Editing a nanobody against an LprI-like protein

The target is a lysozyme inhibitor LprI-like N-terminal domain-containing protein from Paraburkholderia, possibly just one domain of it: MAQELDKKFSEIEREVAIGDKDRRANGEPEATPYLKKAQANWKRYRDNQCYARTYEVGPASLRFVEFWDCMARVTRNRLNELTTANED

The starting nanobody, numbered sequentially along its chain: QVQLQESGGGSVQAGGSLKLSCAASGRSISTYAIGWFRQAPGQDREFVATITDAGLPFYADSVKGRFTISRDNAKNTGYLQMNSLKPEDTAVYYCAAHRIILLEGTTIEFYWGQGTQVTVSS

Here is the predicted structure of the unmutated complex.
Amino acid sequence: MAQELDKKFSEIEREVAIGDKDRRANGEPEATPYLKKAQANWKRYRDNQCYARTYEVGPASLRFVEFWDCMARVTRNRLNELTTANED
Amino acid sequence: QVQLQESGGGSVQAGGSLKLSCAASGRSISTYAIGWFRQAPGQDREFVATITDAGLPFYADSVKGRFTISRDNAKNTGYLQMNSLKPEDTAVYYCAAHRIILLEGTTIEFYWGQGTQVTVSS
Repeated sequence: MAQELDKKFSEIEREVAIGDKDRRANGEPEATPYLKKAQANWKRYRDNQCYARTYEVGPASLRFVEFWDCMARVTRNRLNELTTANED
Repeated sequence: QVQLQESGGGSVQAGGSLKLSCAASGRSISTYAIGWFRQAPGQDREFVATITDAGLPFYADSVKGRFTISRDNAKNTGYLQMNSLKPEDTAVYYCAAHRIILLEGTTIEFYWGQGTQVTVSS
């Protein structure tokens, strides 16, 4: 949904995939499948959260504006989360 | 840049069905939400439906249960199946692609198609 978030997630995914080679060699579970599931689940959370928010407002024209305002806010929060985690 | 081309419009009697297509070129739509809007003469452009990059749809109350939005990212195309059409559905239907850009604040990137006419006669 946001190019910046997708770019950041791809960087993290690449780093985790490199680490999966060592995990596989040691007989440990790979991390990449769970990382992908987490991001997919976050997108479902984003959509449902923002759809629920828009049902609370009145006219249908305002619902579209409120939906996209919500989508932007939740997406920025996620980008901040991934950026902070990457700094660790 | 994304270019959008609608197709599938036309004339149909009330109760009929039409399927609109929105073919995208220039860039993959996999990271975009796809939306449909419509505009009747003398009226403002009205939201009809959207489907996010995660595939979850949202509909205007006036079309819920009658219209179905979908997407096929492999074909770079969005769709709007319109059933049980009414004369009040008569409008030019526009496809749109939306993406959020988080550079120096929140901005929504929009691309619009040229529109396709849908006419529903009684």

All structures and binding outcomes here come from computation rather than experiment.

What happens when the nanobody takes A54I and L56F in CDR2, plus I108V in CDR3? Predicted binding is stronger, and this becomes the baseline. Ile54 reaches beyond the target's Lys43 to Arg44 and Asp47. Phe56 stays against target Asp47 and packs against Tyr51, replacing a backbone hydrogen bond, while the shorter Val108 lets go of target Trp68. Fuller CDR2 packing may explain the gain, but this round cannot separate the edits.

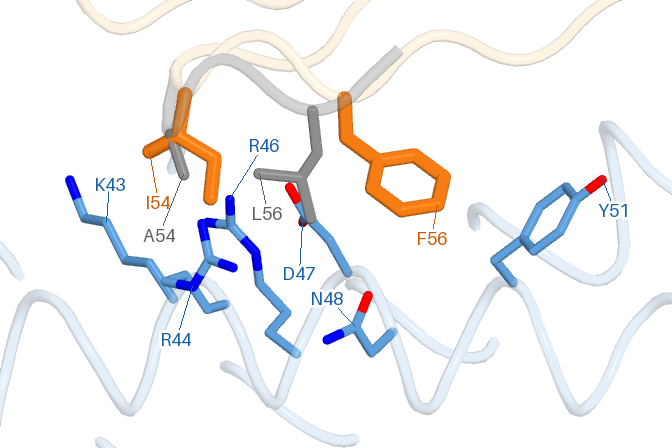
L56F and A54I, with old side chains gray, new ones orange, and target residues including Lys43, Arg44, Asp47 and Tyr51 blue. In every panel, a dashed line is a polar contact in that particular model; the text goes by what most predictions agree on, which may be fewer bonds.

How does L102D in CDR3 fare? Predicted binding is far weaker, with no reliable bound arrangement. Leu102 lies against the target's Ala2, Glu4, Thr75 and Arg76, and a short, charged aspartate probably cannot replace that packing.

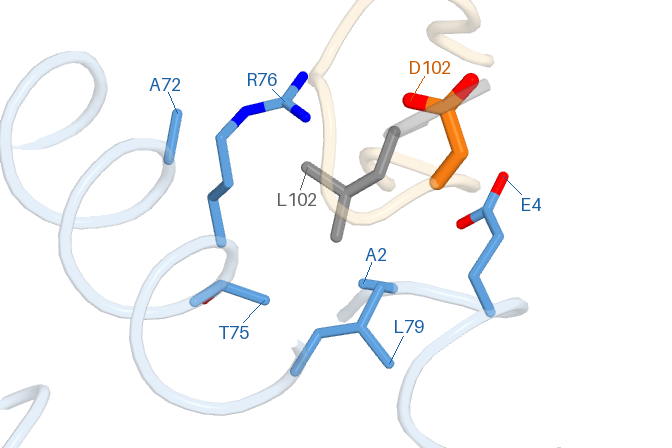
L102D overlaid on the earlier pose, near target Glu4, Thr75 and Arg76.

What does adding a hydroxyl through F56Y do in CDR2? It weakens predicted binding. The ring keeps target Asp47 but trades Tyr51 for Asn48, suggesting that the polar tip draws it into a less useful position.

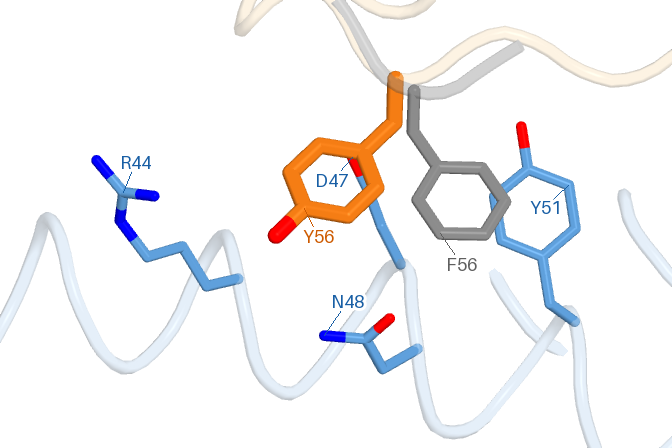
F56Y beside target Asp47, Asn48 and Tyr51.

What about F56D and Y59F in CDR2, with L103M in CDR3? Predicted binding is about the same, so the baseline stays. Asp56 loses target Tyr51 and sits near the like-charged Asp47, while Phe59 and Met103 only graze the target. New contacts may compensate: the nanobody's Phe58 reaches target Thr54 and Tyr55, and its Lys64 hydrogen bonds to that same tyrosine.

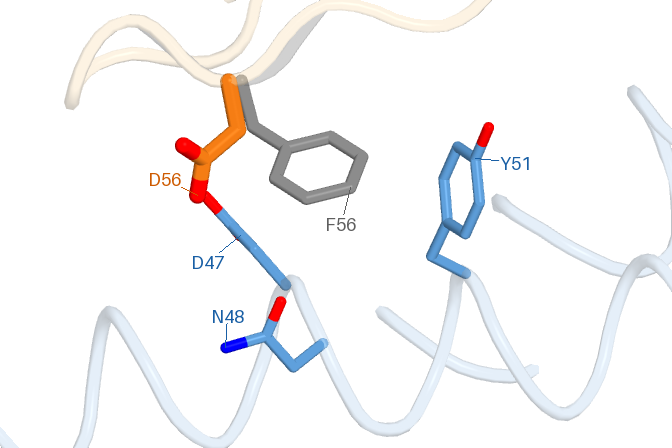
F56D beside target Asp47, Asn48 and Tyr51.

How do the hydrophobic swaps F56V, I100L and L103I work together? Predicted binding falls sharply, and no dependable complex emerges. In the baseline, Ile100 of CDR3 nestles among target Met1, Trp68, Met71 and Ala72, Phe56 meets target Asp47 and Tyr51, and Leu103 meets target Glu4. Shape seems to matter as well as greasiness, though no single edit can be blamed.

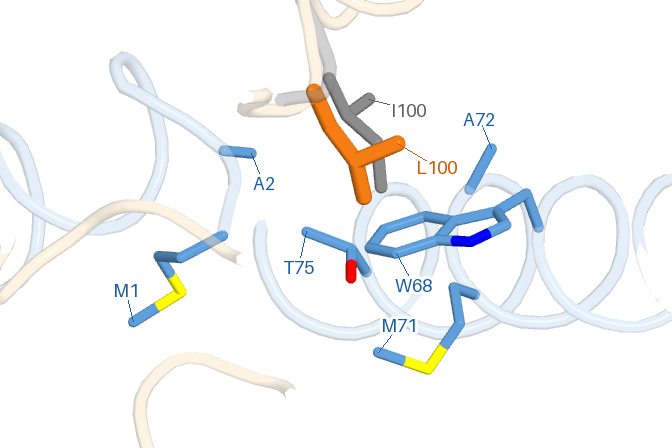
I100L among target Met1, Trp68, Met71 and Ala72.

What follows from A33N, F58Y and L103F, one edit in each CDR? Binding is predicted to be much weaker, with the nanobody's placement uncertain. Ala33 normally touches target Met1 and Trp68, and Phe58 rests on target Tyr51, Arg63 and Phe64. Polar groups may suit these largely nonpolar spots poorly, although Leu103, beside target Glu4, changes too.

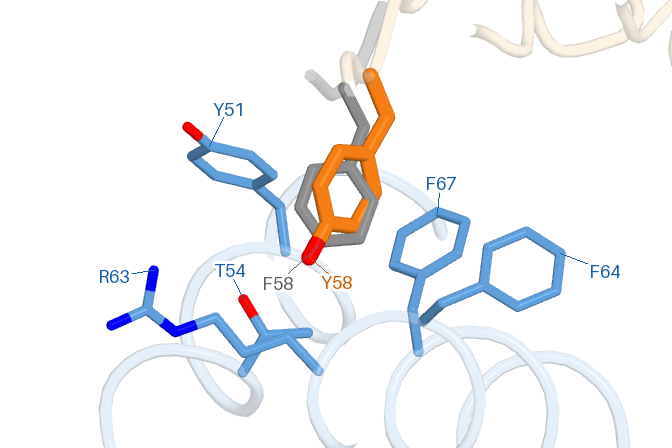
F58Y near target Tyr51, Arg63 and Phe64.

What does H98Y do in CDR3? It strengthens predicted binding and joins the baseline. His98 both packs against and hydrogen bonds to target Trp68, whereas Tyr98 only packs. The larger ring may cover the tryptophan well enough to outweigh the lost bond.

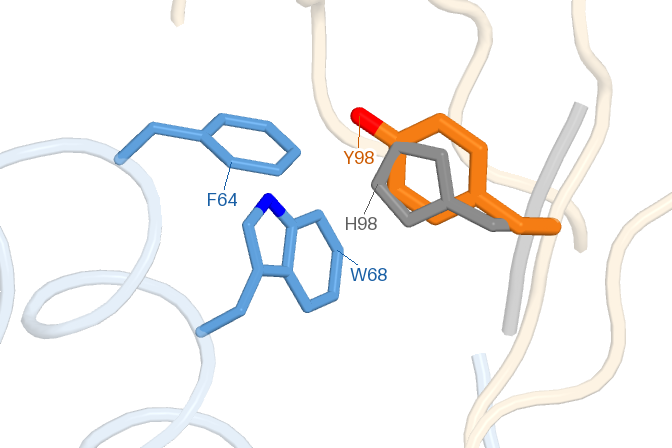
H98Y beside target Phe64 and Trp68.

How do T50I and D53E in CDR2 combine with L102D? Predicted binding is far weaker, without a credible complex. The edits touch Thr50's packing on target Phe64, Asp53's salt bridges to target Lys43 and Arg46, and Leu102's broad contact patch. Given its earlier result alone, L102D could account for the whole loss.

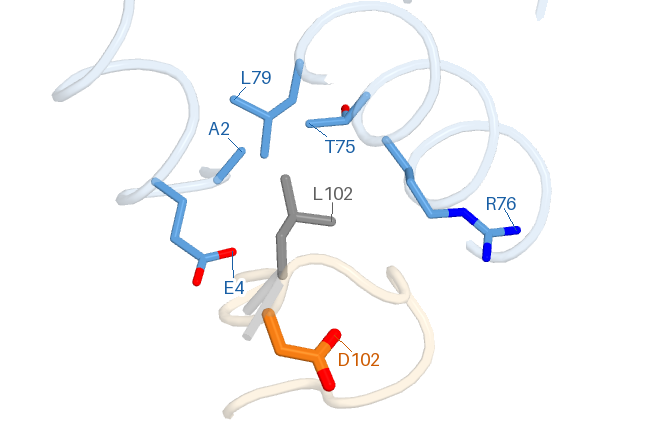
L102D near target Glu4, Thr75, Arg76 and Leu79.

What if D53Y is the only edit? Predicted binding drops steeply, and no trustworthy pose remains. Asp53 touches target Met1 and pairs with the positive Lys43 and Arg46. Tyrosine removes the charge and adds bulk, either of which could be responsible.

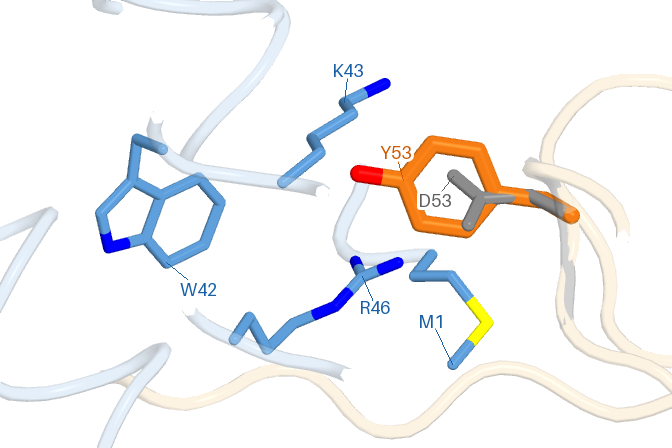
D53Y overlaid on the earlier pose, near target Met1, Lys43 and Arg46.

And a small residue there, with D53S? Predicted binding is again far weaker, with no settled placement. Serine is unlikely to crowd anything, so the lost salt bridges are the likeliest cause in both rounds.

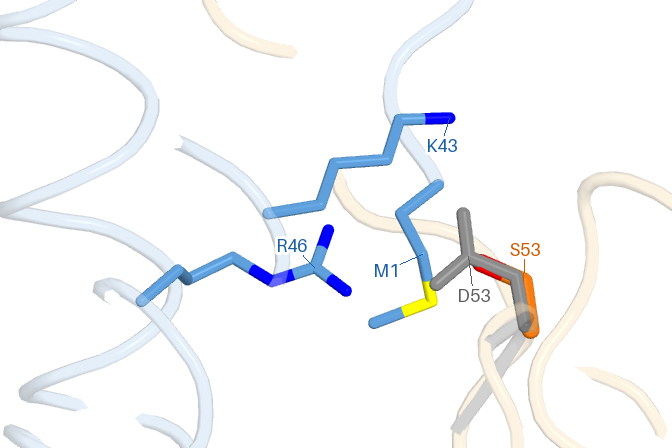
D53S overlaid on the earlier pose, near target Met1, Lys43 and Arg46.

What happens when F56L restores the starting leucine? Predicted binding becomes much weaker. Leu56 regains its backbone hydrogen bond to target Tyr51 but gives up packing against it, and the nanobody's Thr50 and Phe58 both lose target Phe64. Phe56 may help seat the whole loop, though the earlier Asp56 combination suggests other arrangements can serve.

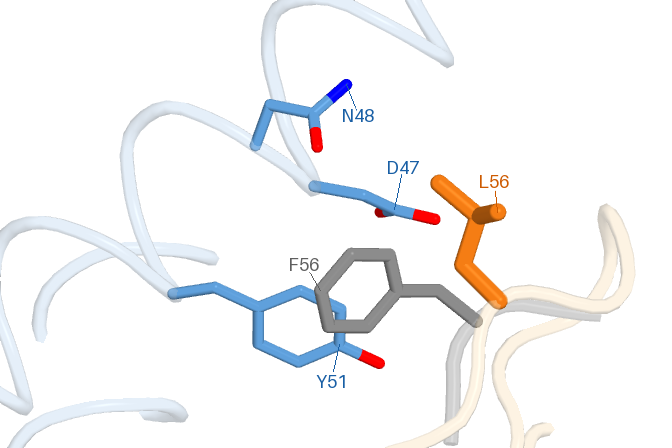
F56L beside target Asp47, Asn48 and Tyr51.

Where does I54A lead, together with L103Y and T106F in CDR3? Predicted binding hardly moves, and the baseline is kept. Ala54 only brushes the target, giving up isoleucine's packing on Lys43, Arg44 and Asp47. Tyr103 leaves target Glu4 and skims Arg76, while Phe106 meets target Ala72 as threonine does. Ile54 looks dispensable, unless the other edits mask its loss.

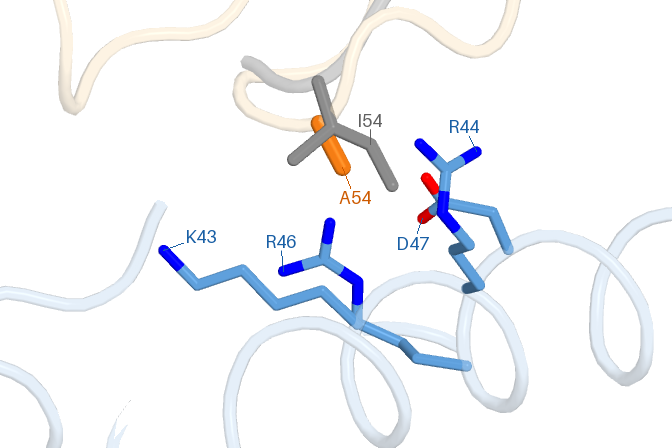
I54A near target Lys43, Arg44, Arg46 and Asp47.

What does L103F do alone? Predicted binding is essentially unchanged, and leucine stays. Packing against target Glu4 gives way to a backbone hydrogen bond with it. This tolerance points toward A33N or F58Y as the trouble in the earlier round containing L103F.

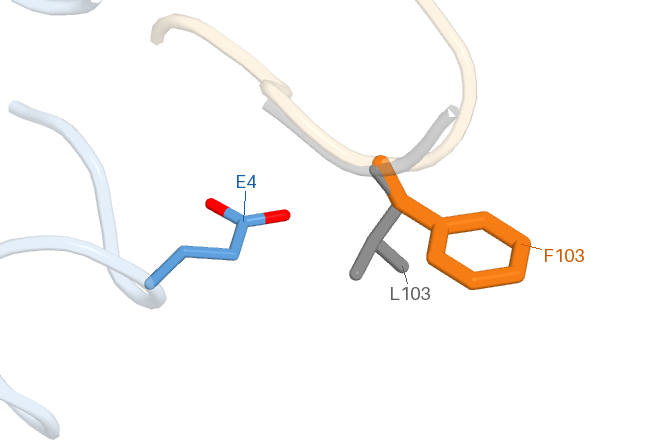
L103F beside target Glu4.

How does the nanobody respond to F58R, L102P and L103P? With far weaker predicted binding and no convincing complex. Arginine brings positive charge to where Phe58 meets target Tyr51, Phe64 and the already positive Arg63. Proline restricts the backbone and lacks an amide hydrogen, which could disrupt Leu102's backbone bonds to target Glu4 and Arg76. Either effect, or both, may contribute.

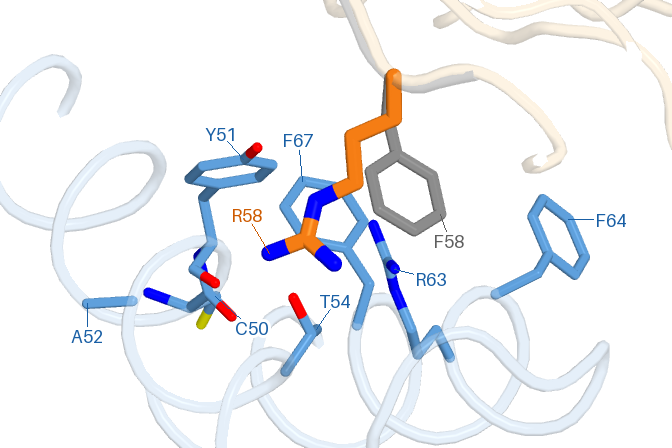
F58R overlaid on the earlier pose, near target Tyr51, Arg63 and Phe64.

What comes of exchanging a ring for a branched chain with Y98I? Predicted binding is stronger, making this the baseline. Ile98 still packs against target Trp68, but now the nanobody's Val108 does too, and its Phe110 reaches target Phe64. A compact, wholly nonpolar side chain may let these neighbors close in.

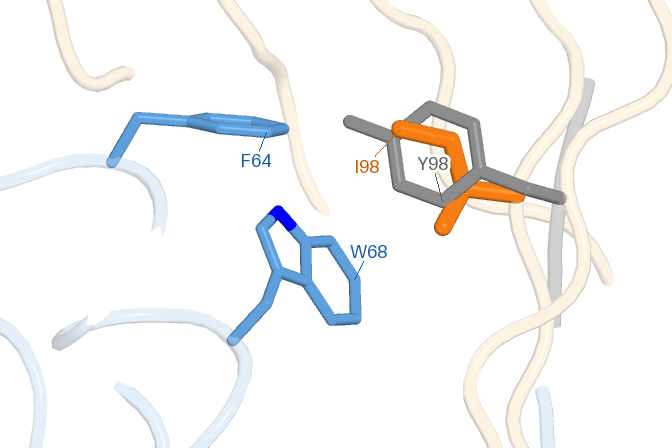
Y98I beside target Phe64 and Trp68.

How does a positive charge fare, with L102R? Predicted binding weakens greatly. Leucine's contacts with target Glu4, Thr75, Arg76 and Leu79 vanish, and Arg102 finds no lasting partner. The nanobody's Gly105 also loses its backbone bond to target Arg76. Since either charge is costly here, the site probably favors nonpolar packing.

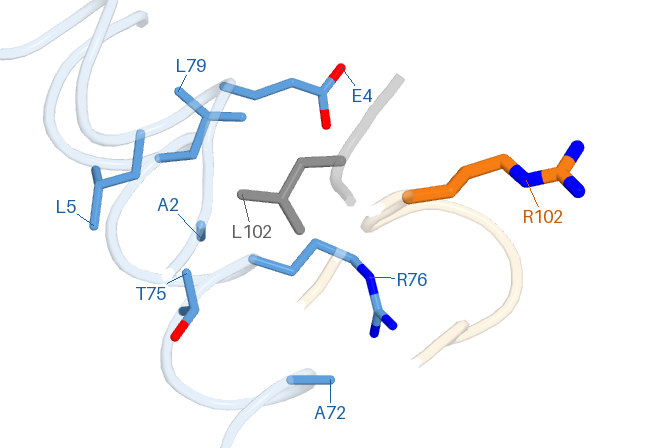
L102R near target Glu4, Thr75, Arg76 and Leu79.

What about L103T next door? Predicted binding holds level, and the edit is not carried forward. Thr103 loses the packing on target Glu4 but keeps the backbone hydrogen bond to Arg76, suggesting that this side chain contributes little.

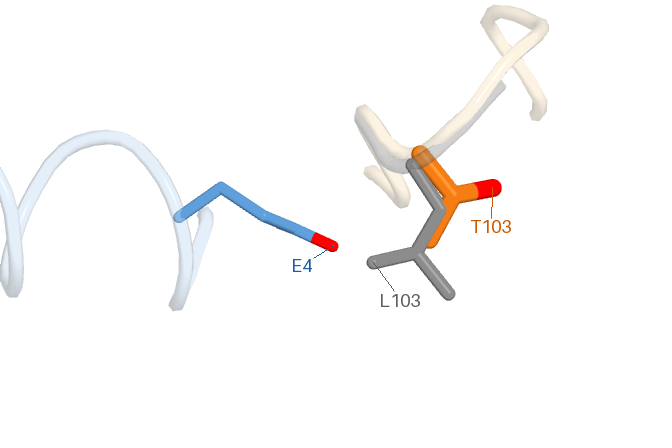
L103T beside target Glu4.

What does removing a methyl group through T52S do in CDR2? It leaves predicted binding about the same, so threonine remains. Ser52 preserves the hydrogen bond to target Asp47 while losing packing against Asp47 and Phe67, and target Trp68 swaps contact with the nanobody's Ile100 for its Thr50. The hydroxyl appears to be the useful part.

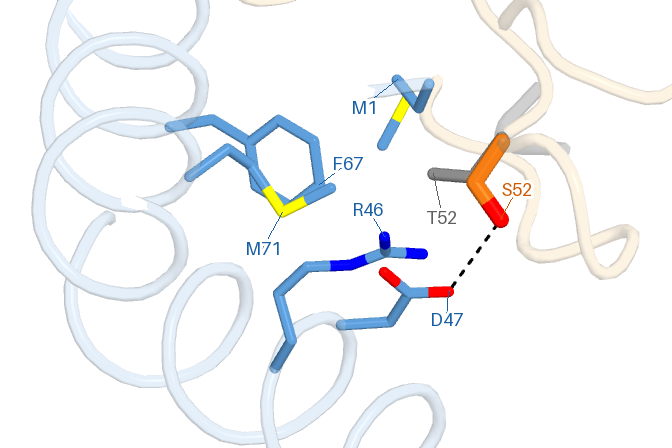
T52S near target Asp47 and Phe67.

The best design overall carries A54I, L56F, H98I and I108V, and is predicted to bind far more strongly than the start: QVQLQESGGGSVQAGGSLKLSCAASGRSISTYAIGWFRQAPGQDREFVATITDIGFPFYADSVKGRFTISRDNAKNTGYLQMNSLKPEDTAVYYCAAIRIILLEGTTVEFYWGQGTQVTVSS

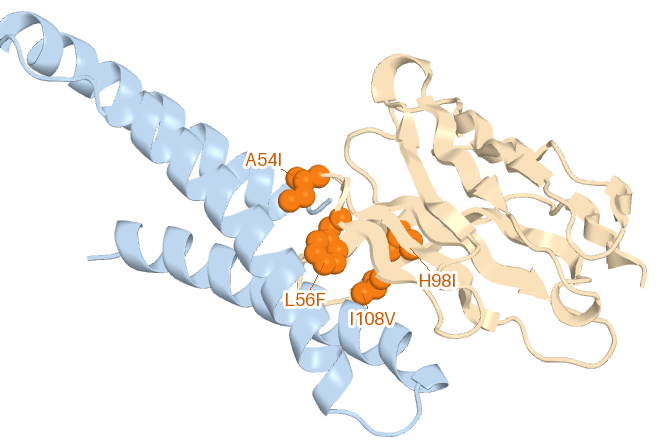
The final complex, with the target pale blue, the nanobody pale orange, and side chains that differ from the start as orange spheres.

The predictions favor a binder that covers the target's helical aromatic residues with well-fitted nonpolar side chains. Target Trp68 takes the nanobody's Ala33, Ile98, Ile100 and Val108, with isoleucine preferred over tyrosine, and tyrosine over histidine, at 98. Target Phe64 takes the nanobody's Phe37, Phe47, Phe58 and Phe110. Against target Tyr51, position 56 favors phenylalanine over leucine or tyrosine.

Around this core, the predictions favor Asp53 facing target Lys43 and Arg46, a small hydroxyl-bearing residue at 52 for target Asp47, and Leu102 against target Thr75, Arg76 and Leu79. Binder position 103 is permissive, and 54 and 106 may be. The clearest things to avoid are removing the charge at 53 and adding one at 102. Polar residues at 33 or 58, reshaping Ile100 and prolines at 102 and 103 also look risky, though that evidence comes only from combined edits.